# Reading a nanobody interface on a Chryseobacterium dipeptidase

The starting design is a 112-residue nanobody (VHH) that sits against helices and nearby loops of a Chryseobacterium dipeptidase. All structures and binding outcomes here are predicted from modelled complexes, not measured.

Target, possibly one domain of the enzyme: MYMGITHHHENRFGGGNMATAGLKDDGKVLIDYLADQKMAIDLAHTSDQLAYDIFNYTSQRNYKIPILASHSNFRTVYPNNRNLPDELAKELIERRGLIGMNFIKDYIHKTNPEMLYDHIAYGMEMGAEDYITYGADFYYDKLNPAYPRFFDTLGNAAVYPDINEKLENMYSSEIA

Starting binder: EVQLVESGGGLVQAGGSLRLSCVASGITISNRVMAWYRQPPGNERDWVATIGKKKSLYADSVKGRFTVSRDNAKNTLYLQMNSLEPEDTATYYCWDYRNRIWGQGTLVTVSS

Modelled complex:
């Protein structure tokens, strides 16, 4: 399957989305292991610096390891550290990395969940049409009063399949 | 000076078909991400369909019945609506995500 390196905070591998640290030496060892195991790297919850360092390190090592963002929207559409800045989104697209849409209100828009359409359209404009998918965090939005309308937005599962379902065929039980 | 002008709305019986047009001026619609929205009487505007360079997305309520397309030579976006239901009654708007511009809308009324 795929593996996230950090969560909100810094750890021995690198910085999370609330931190600024980049890729640490233990993180390089982890990436070497994931490349050997043919596993994907998930940028969700990484700091911007960690994400850049992962791209740079895997390029330097000439690794063909898939890199993805399992549940991240676009920062230009809605500023939040959980959302991808344009440069990281462009690098993902260039590498054919999947970009899973995050359905949590705080990463879409503070008051307008319909802005999920704007996140999707923004990615399509950047060239991510083949790489946009449904992200892993959609469960957190079930208590949102606009939740039923989110499902109408997401009704094109045949076009944008669930990221977990798509990845299981590629990066199978070696993680589990 | 970007303008979007919708047309093709009207009264149609349930089960019928209509094709809506959205003529753009001041922008070129080829390879742009554009959308159709609709506003039922007395309700909020709802997303209907989005067309990108390669893919089109549809709300579940219209999937299989509606088709979004474009004619780049005419700079026109289309919405083909088949198997219309009374619930499809709404004013339909085209939308350009980049300029965030609506047209004036075209009313579709589906009678039972």
């Amino acid at each position: 399957m795929y593996m996230g390196i950090t969560h909100h905070h810094e750890n021995r591998f690198g910085g999370g989305n609330m931190a600024t640290a980049g890729l640490k030496d233990d993180g390089k060892v982890l990436i070497d292991y994931l490349a050997d195991q043919k596993m994907a790297i998930d940028l969700a919850h990484t700091s911007d610096q960690l994400a850049y360092d992962i791209f740079n390190y895997t390029s330097q090592r000439n690794y063909k390891i898939p890199i993805l963002a399992s549940h991240s929207n676009f920062r230009t559409v809605y500023p939040n550290n959980r959302n991808l800045p344009d440069e990281l989104a462009k690098e993902l697209i260039e590498r054919r990395g999947l970009i899973g849409m995050n359905f949590i209100k705080d990463y879409i828009h503070k008051t307008n969940p319909e802005m999920l359409y704007d996140h999707i359209a923004y990615g399509m404009e950047m060239g991510a049409e083949d790489y946009i998918t449904y992200g892993a965090d959609f469960y957190y939005d079930k208590l949102n009063p606009a939740y039923p309308r989110f499902f109408d937005t997401l009704g094109n599962a045949a076009v944008y399949p669930d990221i977990n379902e798509k990845l299981e065929n590629m990066y199978s039980s070696e993680i589990a | 000076e970007v303008q979007l002008v919708e047309s093709g709305g009207g009264l149609v019986q349930a089960g019928g078909s209509l094709r809506l047009s959205c003529v753009a001026s001041g922008i070129t619609i080829s390879n742009r991400v554009m959308a159709w929205y609709r506003q039922p009487p007395g309700n909020e505007r709802d997303w209907v369909a989005t067309i990108g360079k390669k893919k089109s997305l549809y709300a579940d309520s219209v999937k299989g019945r509606f088709t979004v397309s474009r004619d780049n030579a005419k700079n026109t976006l289309y919405l083909q609506m088949n198997s219309l239901e009374p619930e499809d009654t709404a004013t339909y708007y085209c939308w350009d995500y980049r300029n965030r511009i609506w047209g004036q809308g075209t009313l579709v009324t589906v009678s039972s």

Numbering is sequential along each chain, with no antibody scheme. In CDR1, binder V33 rests on target A121, M124 and E125. In CDR2, binder K53, K54 and K55 make backbone hydrogen bonds with target E129, K54 forms a salt bridge with target D130, and T50 and L57 lie against target M124.

In CDR3, binder Y97 covers target D118 and A121, while R98 and R100 pair with target E125 and D118, respectively. The framework places W47 against target Y117 and D46 near the similarly charged target E114.

Each round edits the incumbent, the best design so far, and is compared with it.

## Round 1: N31V and V33A

What do N31V and V33A do in CDR1? The predicted effect is about neutral, so neither is kept.

Valine at 31 gives up asparagine's faint contact with target E125. The smaller A33 no longer reaches target M124, but still meets A121 and keeps the backbone hydrogen bond to E125, which needs no particular side chain.

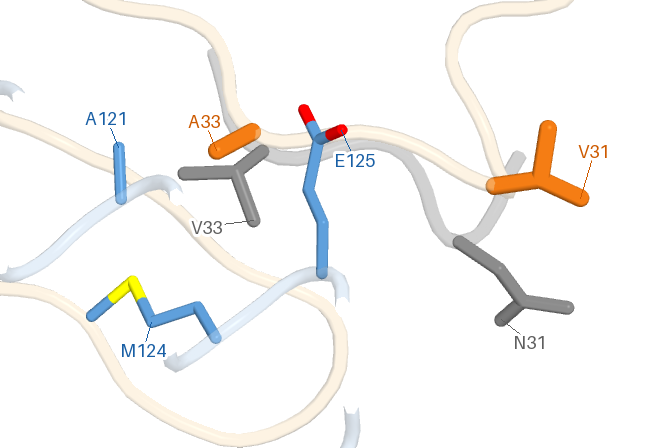
V33A and N31V near target A121, M124 and E125, with old side chains gray, new ones orange and target residues blue. Here and below, any dashes link polar atoms that lie close in one sampled model; the description keeps to bonds found in a majority of the models.

## Round 2: R32K, V33A, M34L and K53R

How does V33A fare alongside R32K, M34L and K53R? This variant is a better predicted binder and becomes the incumbent, carrying all four edits forward.

Binder R53 keeps the backbone bond to target E129, adds a hydrogen bond to the backbone of E125 and lies against G127. Arginine's reach and extra donors may explain the gain, though no edit is isolated. Binder K32 only grazes target E125, as R32 did, and position 34 still has no stable contact. Binder A33 and T50 both lose their packing against target M124.

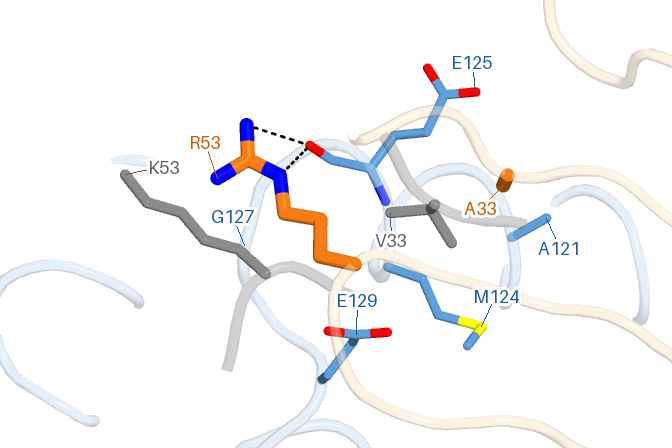
V33A and K53R near target A121, M124, E125, G127 and E129.

## Round 3: N31K and A33V

What if N31K is paired with the reversal A33V? The pair is expected to hurt, and the incumbent stays.

Binder K31 finds no lasting partner, losing asparagine's slight touch on target E125. Valine at 33 regains target M124, but binder R53 leaves target G127 and binder L57 loses its packing on M124. Extra bulk at 33 may unsettle CDR2, although N31K could also be responsible.

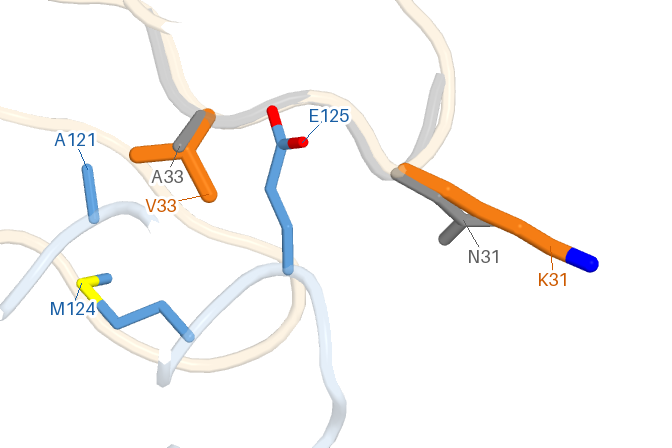
A33V and N31K near target A121, M124 and E125, with the old binder overlaid on the new pose.

## Round 4: N31V and Y97Q

What comes of N31V in CDR1 with Y97Q in CDR3? The variant scores above the incumbent and replaces it, keeping both edits.

Binder V31 only brushes target E125, like the asparagine before it. Y97 lay across target Y117, D118 and A121, whereas the slimmer Q97 meets D118 and Y122. Binder K32 gains a salt bridge with target E125, W95 a hydrogen bond to target D118, and W47 a backbone bond to target E114, while R53 slips off target G127. Removing the ring plausibly lets these polar groups settle, but N31V may contribute.

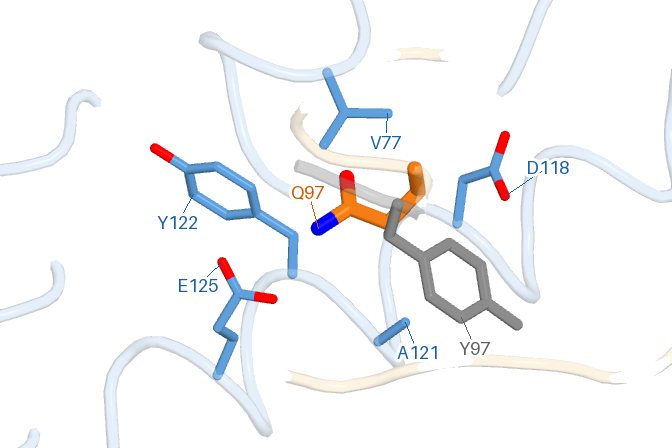
Y97Q near target D118, A121 and Y122, with the old binder overlaid on the new pose.

## Round 5: T50F and K55R

How do T50F and K55R affect CDR2? The predicted effect is strongly negative, and both are discarded.

Binder T50 lightly touched target A121 and M124, and K55 lay along target E129 with a backbone bond to it. The variant has no reliable pose, so its contacts are unknown. Phenylalanine may crowd the helix, or arginine may fit poorly despite keeping the charge.

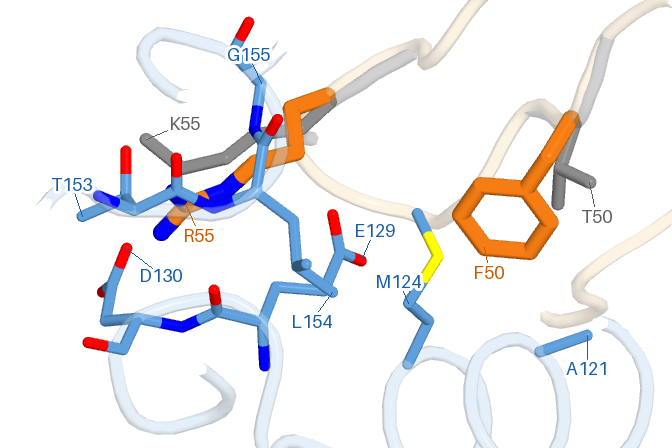
K55R and T50F near target A121, M124 and E129, overlaid on the earlier pose.

## Round 6: K32H, T50M, G52K and K54S

What follows from K32H, T50M, G52K and K54S? The result is a much poorer predicted binder, and the incumbent stands.

No dependable pose emerges. Mostly neutral histidine and uncharged serine replace the lysines that paired with target E125 and D130. Binder T50 and G52, which skimmed target M124, also grow considerably. Lost charge and crowding are both plausible causes.

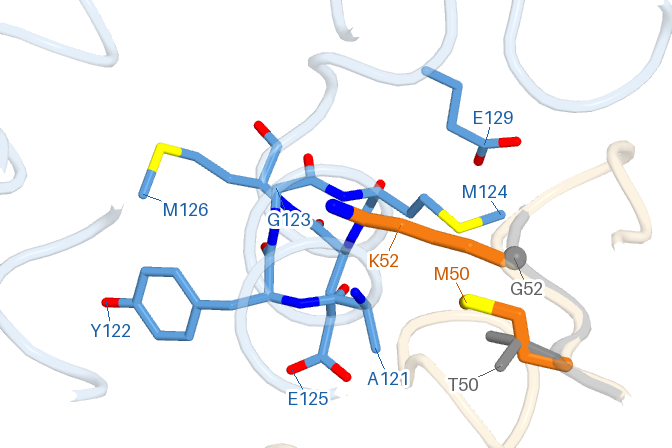
G52K and T50M near target A121, M124, E125 and E129, overlaid on the earlier pose.

## Round 7: K54Y and K55T

What happens when neighboring lysines change through K54Y and K55T? The variant scores far below the incumbent and is dropped.

Both binder lysines lay against target E129, and K54 paired with target D130. The model cannot place the variant with confidence, but removing positive charge beside an acidic loop is a likely cost.

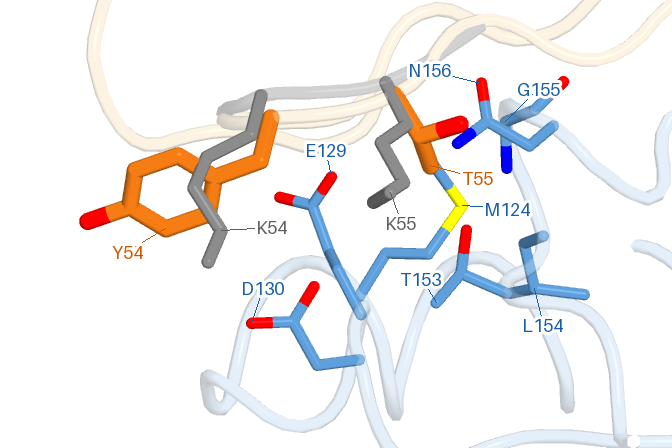
K54Y and K55T near target E129 and D130, overlaid on the earlier pose.

## Round 8: K32R, R53Q, L57H and R98K

How do K32R, R53Q, L57H and R98K work together? They are expected to hurt badly, so none is retained.

Binder K32 and R98 paired with target E125, R53 bonded to its backbone, and L57 grazed target I120 and M124. The basic swaps preserve charge, but glutamine removes one, and histidine brings polarity to a greasy patch. Without a trustworthy pose, the cause remains open.

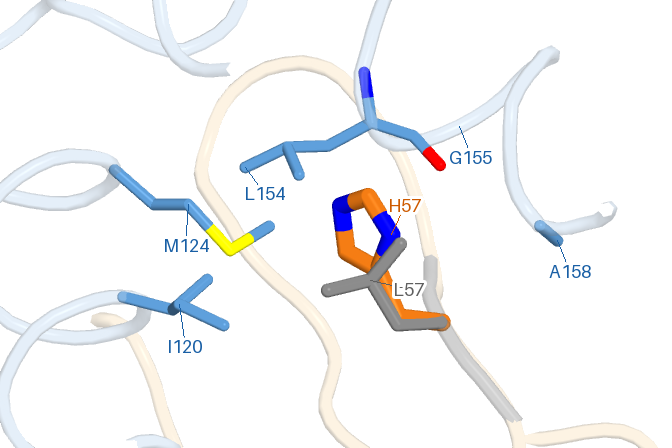
L57H near target I120 and M124, overlaid on the earlier pose.

## Round 9: K32R and Q97Y

What does restoring two starting residues, through K32R and Q97Y, do? The predicted effect is negative, leaving the incumbent in place.

Binder R32 keeps the salt bridge with target E125 but loses lysine's packing there. Y97 trades target Y122 for Y117 and A121, still touching D118. The pose shifts: binder R53 now leans on target E125, but the hydrogen bonds from binder W47 and W95 disappear. Those bonds arrived with Q97 and leave with it, suggesting that glutamine suits this spot, though K32R clouds the comparison.

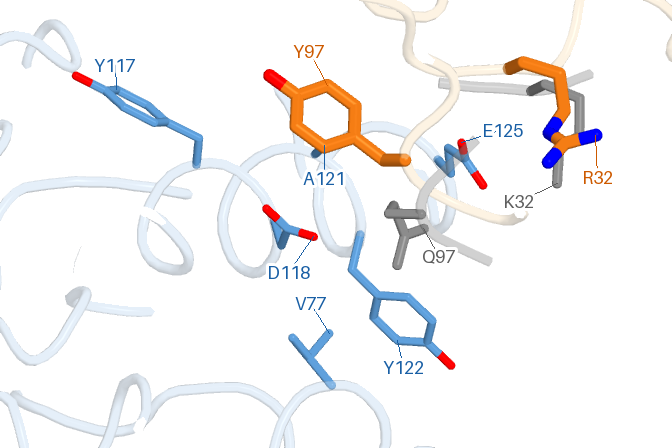
Q97Y and K32R near target Y117, D118, A121, Y122 and E125.

## Round 10: K55R and S56P

How does K55R fare with S56P? This is a far poorer predicted binder, and it is set aside.

Binder S56 had no consistent target contact, but it adjoins K55, whose backbone bonded to target E129. Proline could distort that stretch, though no credible pose is available to check. K55R also appeared in round 5, so arginine itself remains suspect.

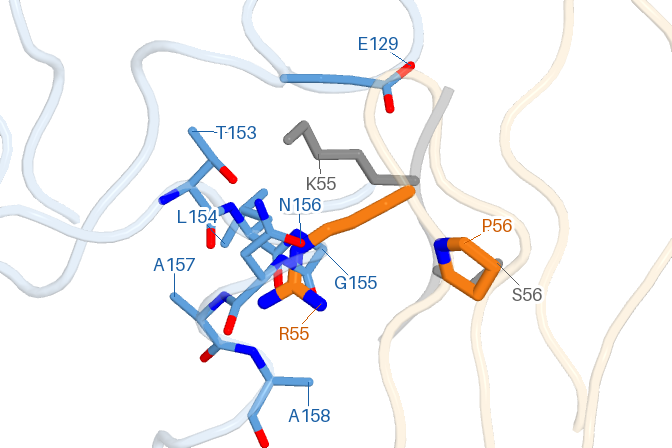
K55R and S56P near target E129, L154 and G155, overlaid on the earlier pose.

## Round 11: R53M and R100Y

What is the effect of R53M and R100Y? The variant scores well below the incumbent, which is retained.

Its placement is uncertain. Methionine cannot donate a side-chain hydrogen bond to the backbone of target E125, where binder R53 was attached. R100 by now only grazed target M115, yet its charge may still matter near an acidic surface.

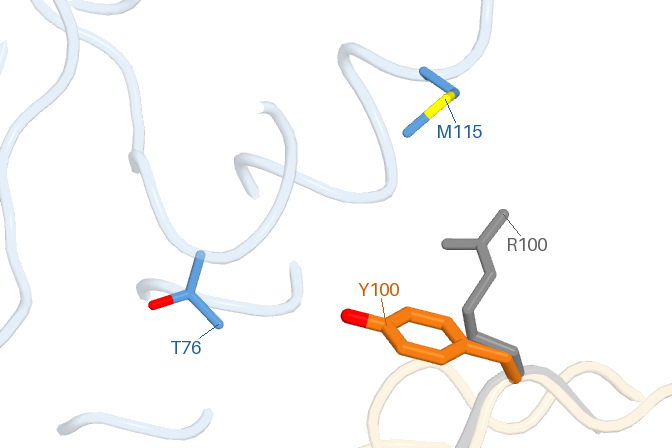
R100Y near target T76 and M115, overlaid on the earlier pose.

## Round 12: K54N and W95Y

Where do K54N and W95Y lead? They give a poorer predicted binder and are not adopted.

Binder N54 keeps the backbone bond to target E129 but loses the packing there and the salt bridge with D130. Y95 still hydrogen-bonds to target D118, without tryptophan's broad contact. Binder W47 gains target T153, and binder D60 comes against target D152, an unfavorable pairing of acids. Keeping the hydrogen bonds appears insufficient when packing and charge pairing suffer.

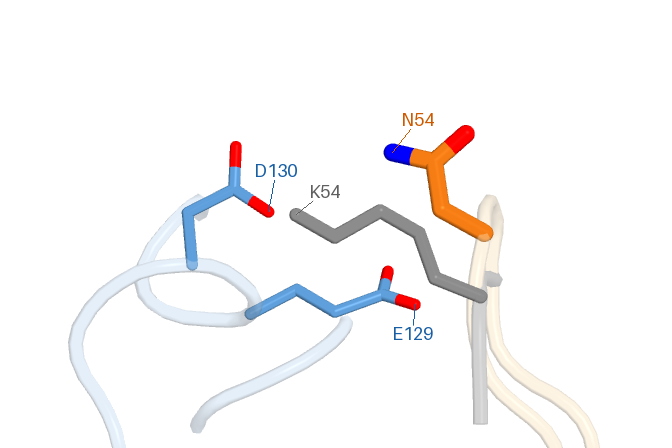
K54N beside target E129 and D130.

## Round 13: G52R and K54G

What if arginine enters through G52R while lysine leaves through K54G? The predicted effect is heavily negative, and the incumbent holds.

Net charge is unchanged, yet no convincing pose results. Binder G52 sat just against target M124 and E129, where arginine may lack room, and glycine at 54 cannot pair with target D130. Where a charge sits probably matters.

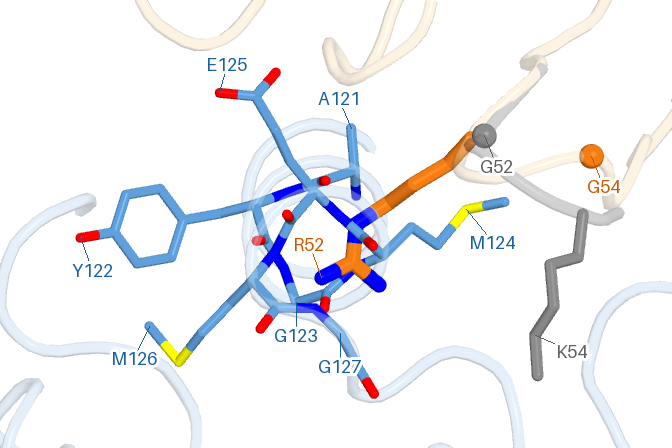
G52R and K54G near target M124, E125 and G127, overlaid on the earlier pose.

## Round 14: G52T, K54E, L57S and R100S

How does the binder respond to G52T, K54E, L57S and R100S? The set is expected to hurt greatly and is rejected.

With the pose unresolved, charge offers one explanation: binder E54 would face the acidic target E129 and D130. Threonine also fills out position 52, while the serines remove side chains that lightly touched target I120 and M124 (from L57) and M115 (from R100).

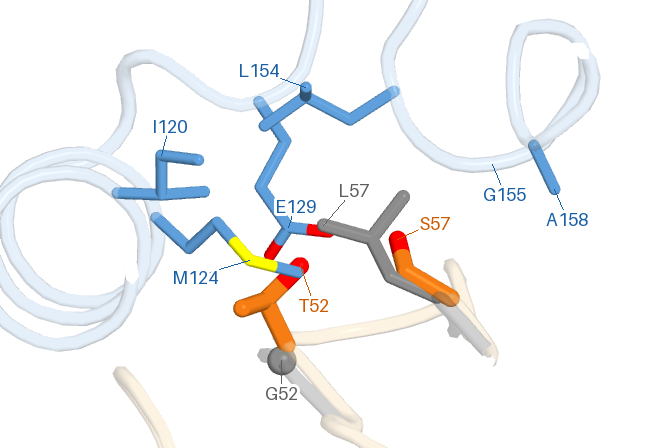
L57S and G52T near target I120, M124 and E129, overlaid on the earlier pose.

## Round 15: R53N and W95R

What results from R53N and W95R? The variant falls far below the incumbent in predicted binding and is not kept.

Asparagine may be too short to reach the backbone of target E125 as binder R53 did. Arginine at 95 could in principle pair with target D118, but it removes the ring that rested there. No reliable pose separates these possibilities.

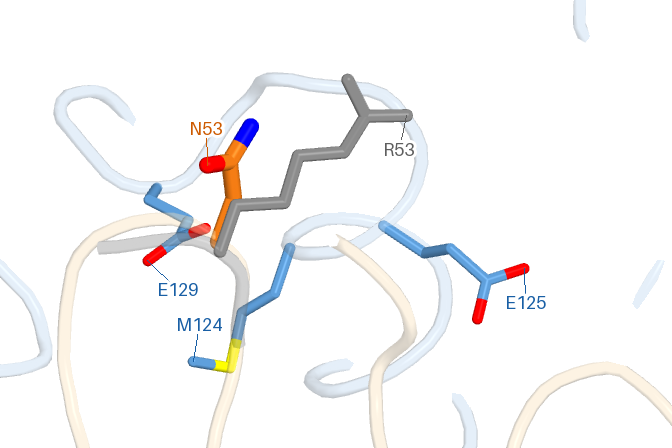
R53N near target M124, E125 and E129, overlaid on the earlier pose.

## Round 16: A33Y and G52S

What do A33Y and G52S do to the design? They make a much poorer predicted binder, so the incumbent remains.

Binder A33 sat against target A121 and E125, with G52 skimming target M124 and E129. The variant's pose is uncertain. Tyrosine may be too large for that space, and even serine may disturb a backbone shaped around glycine.

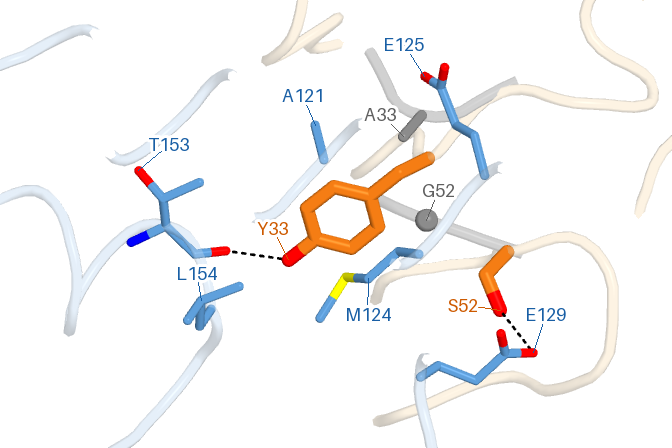
A33Y and G52S near target A121, M124, E125 and E129.

## The resulting design

The best design is the one from round 4, carrying N31V, R32K, V33A, M34L, K53R and Y97Q. It is a far better predicted binder than the start, though its modelled interface is only moderately confident.

Final binder: EVQLVESGGGLVQAGGSLRLSCVASGITISVKALAWYRQPPGNERDWVATIGRKKSLYADSVKGRFTVSRDNAKNTLYLQMNSLEPEDTATYYCWDQRNRIWGQGTLVTVSS

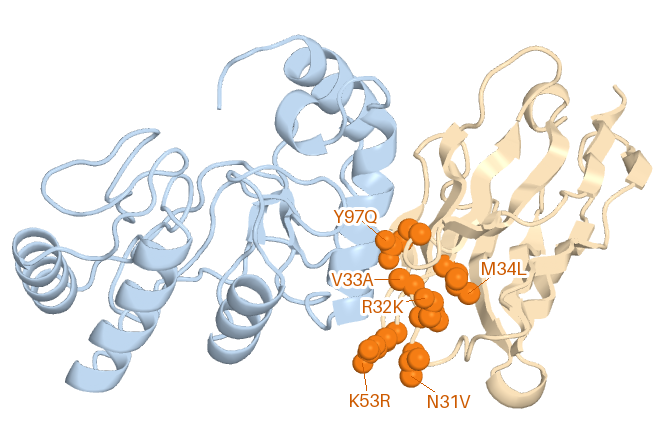
The whole final complex, with the target pale blue, the binder pale orange and side chains that differ from the start as orange spheres.

## What this target wants

The predictions favor positive charge placed precisely along an acidic surface. Binder K32 and R98 pair with target E125, R53 bonds to that residue's backbone, and K54 pairs with target D130. Binder positions 53 to 55 hold target E129 through backbone bonds, with lysine preferred at 54 and 55.

Along the target helix, the predictions favor a small alanine at binder position 33, tryptophan at 95 against target D118, glutamine at 97 beside target Y122, and framework W47 against target Y117. Binder D46 and D96 remain near target E114 and E125, and relieving those like-charge pairs is untested.

The predictions argue against bulk at binder positions 33 and 50, replacing G52, proline at 56, and stripping or reversing the positive charge of CDR2. Every round combines edits, so these preferences are inferred from patterns and are not established for any single residue.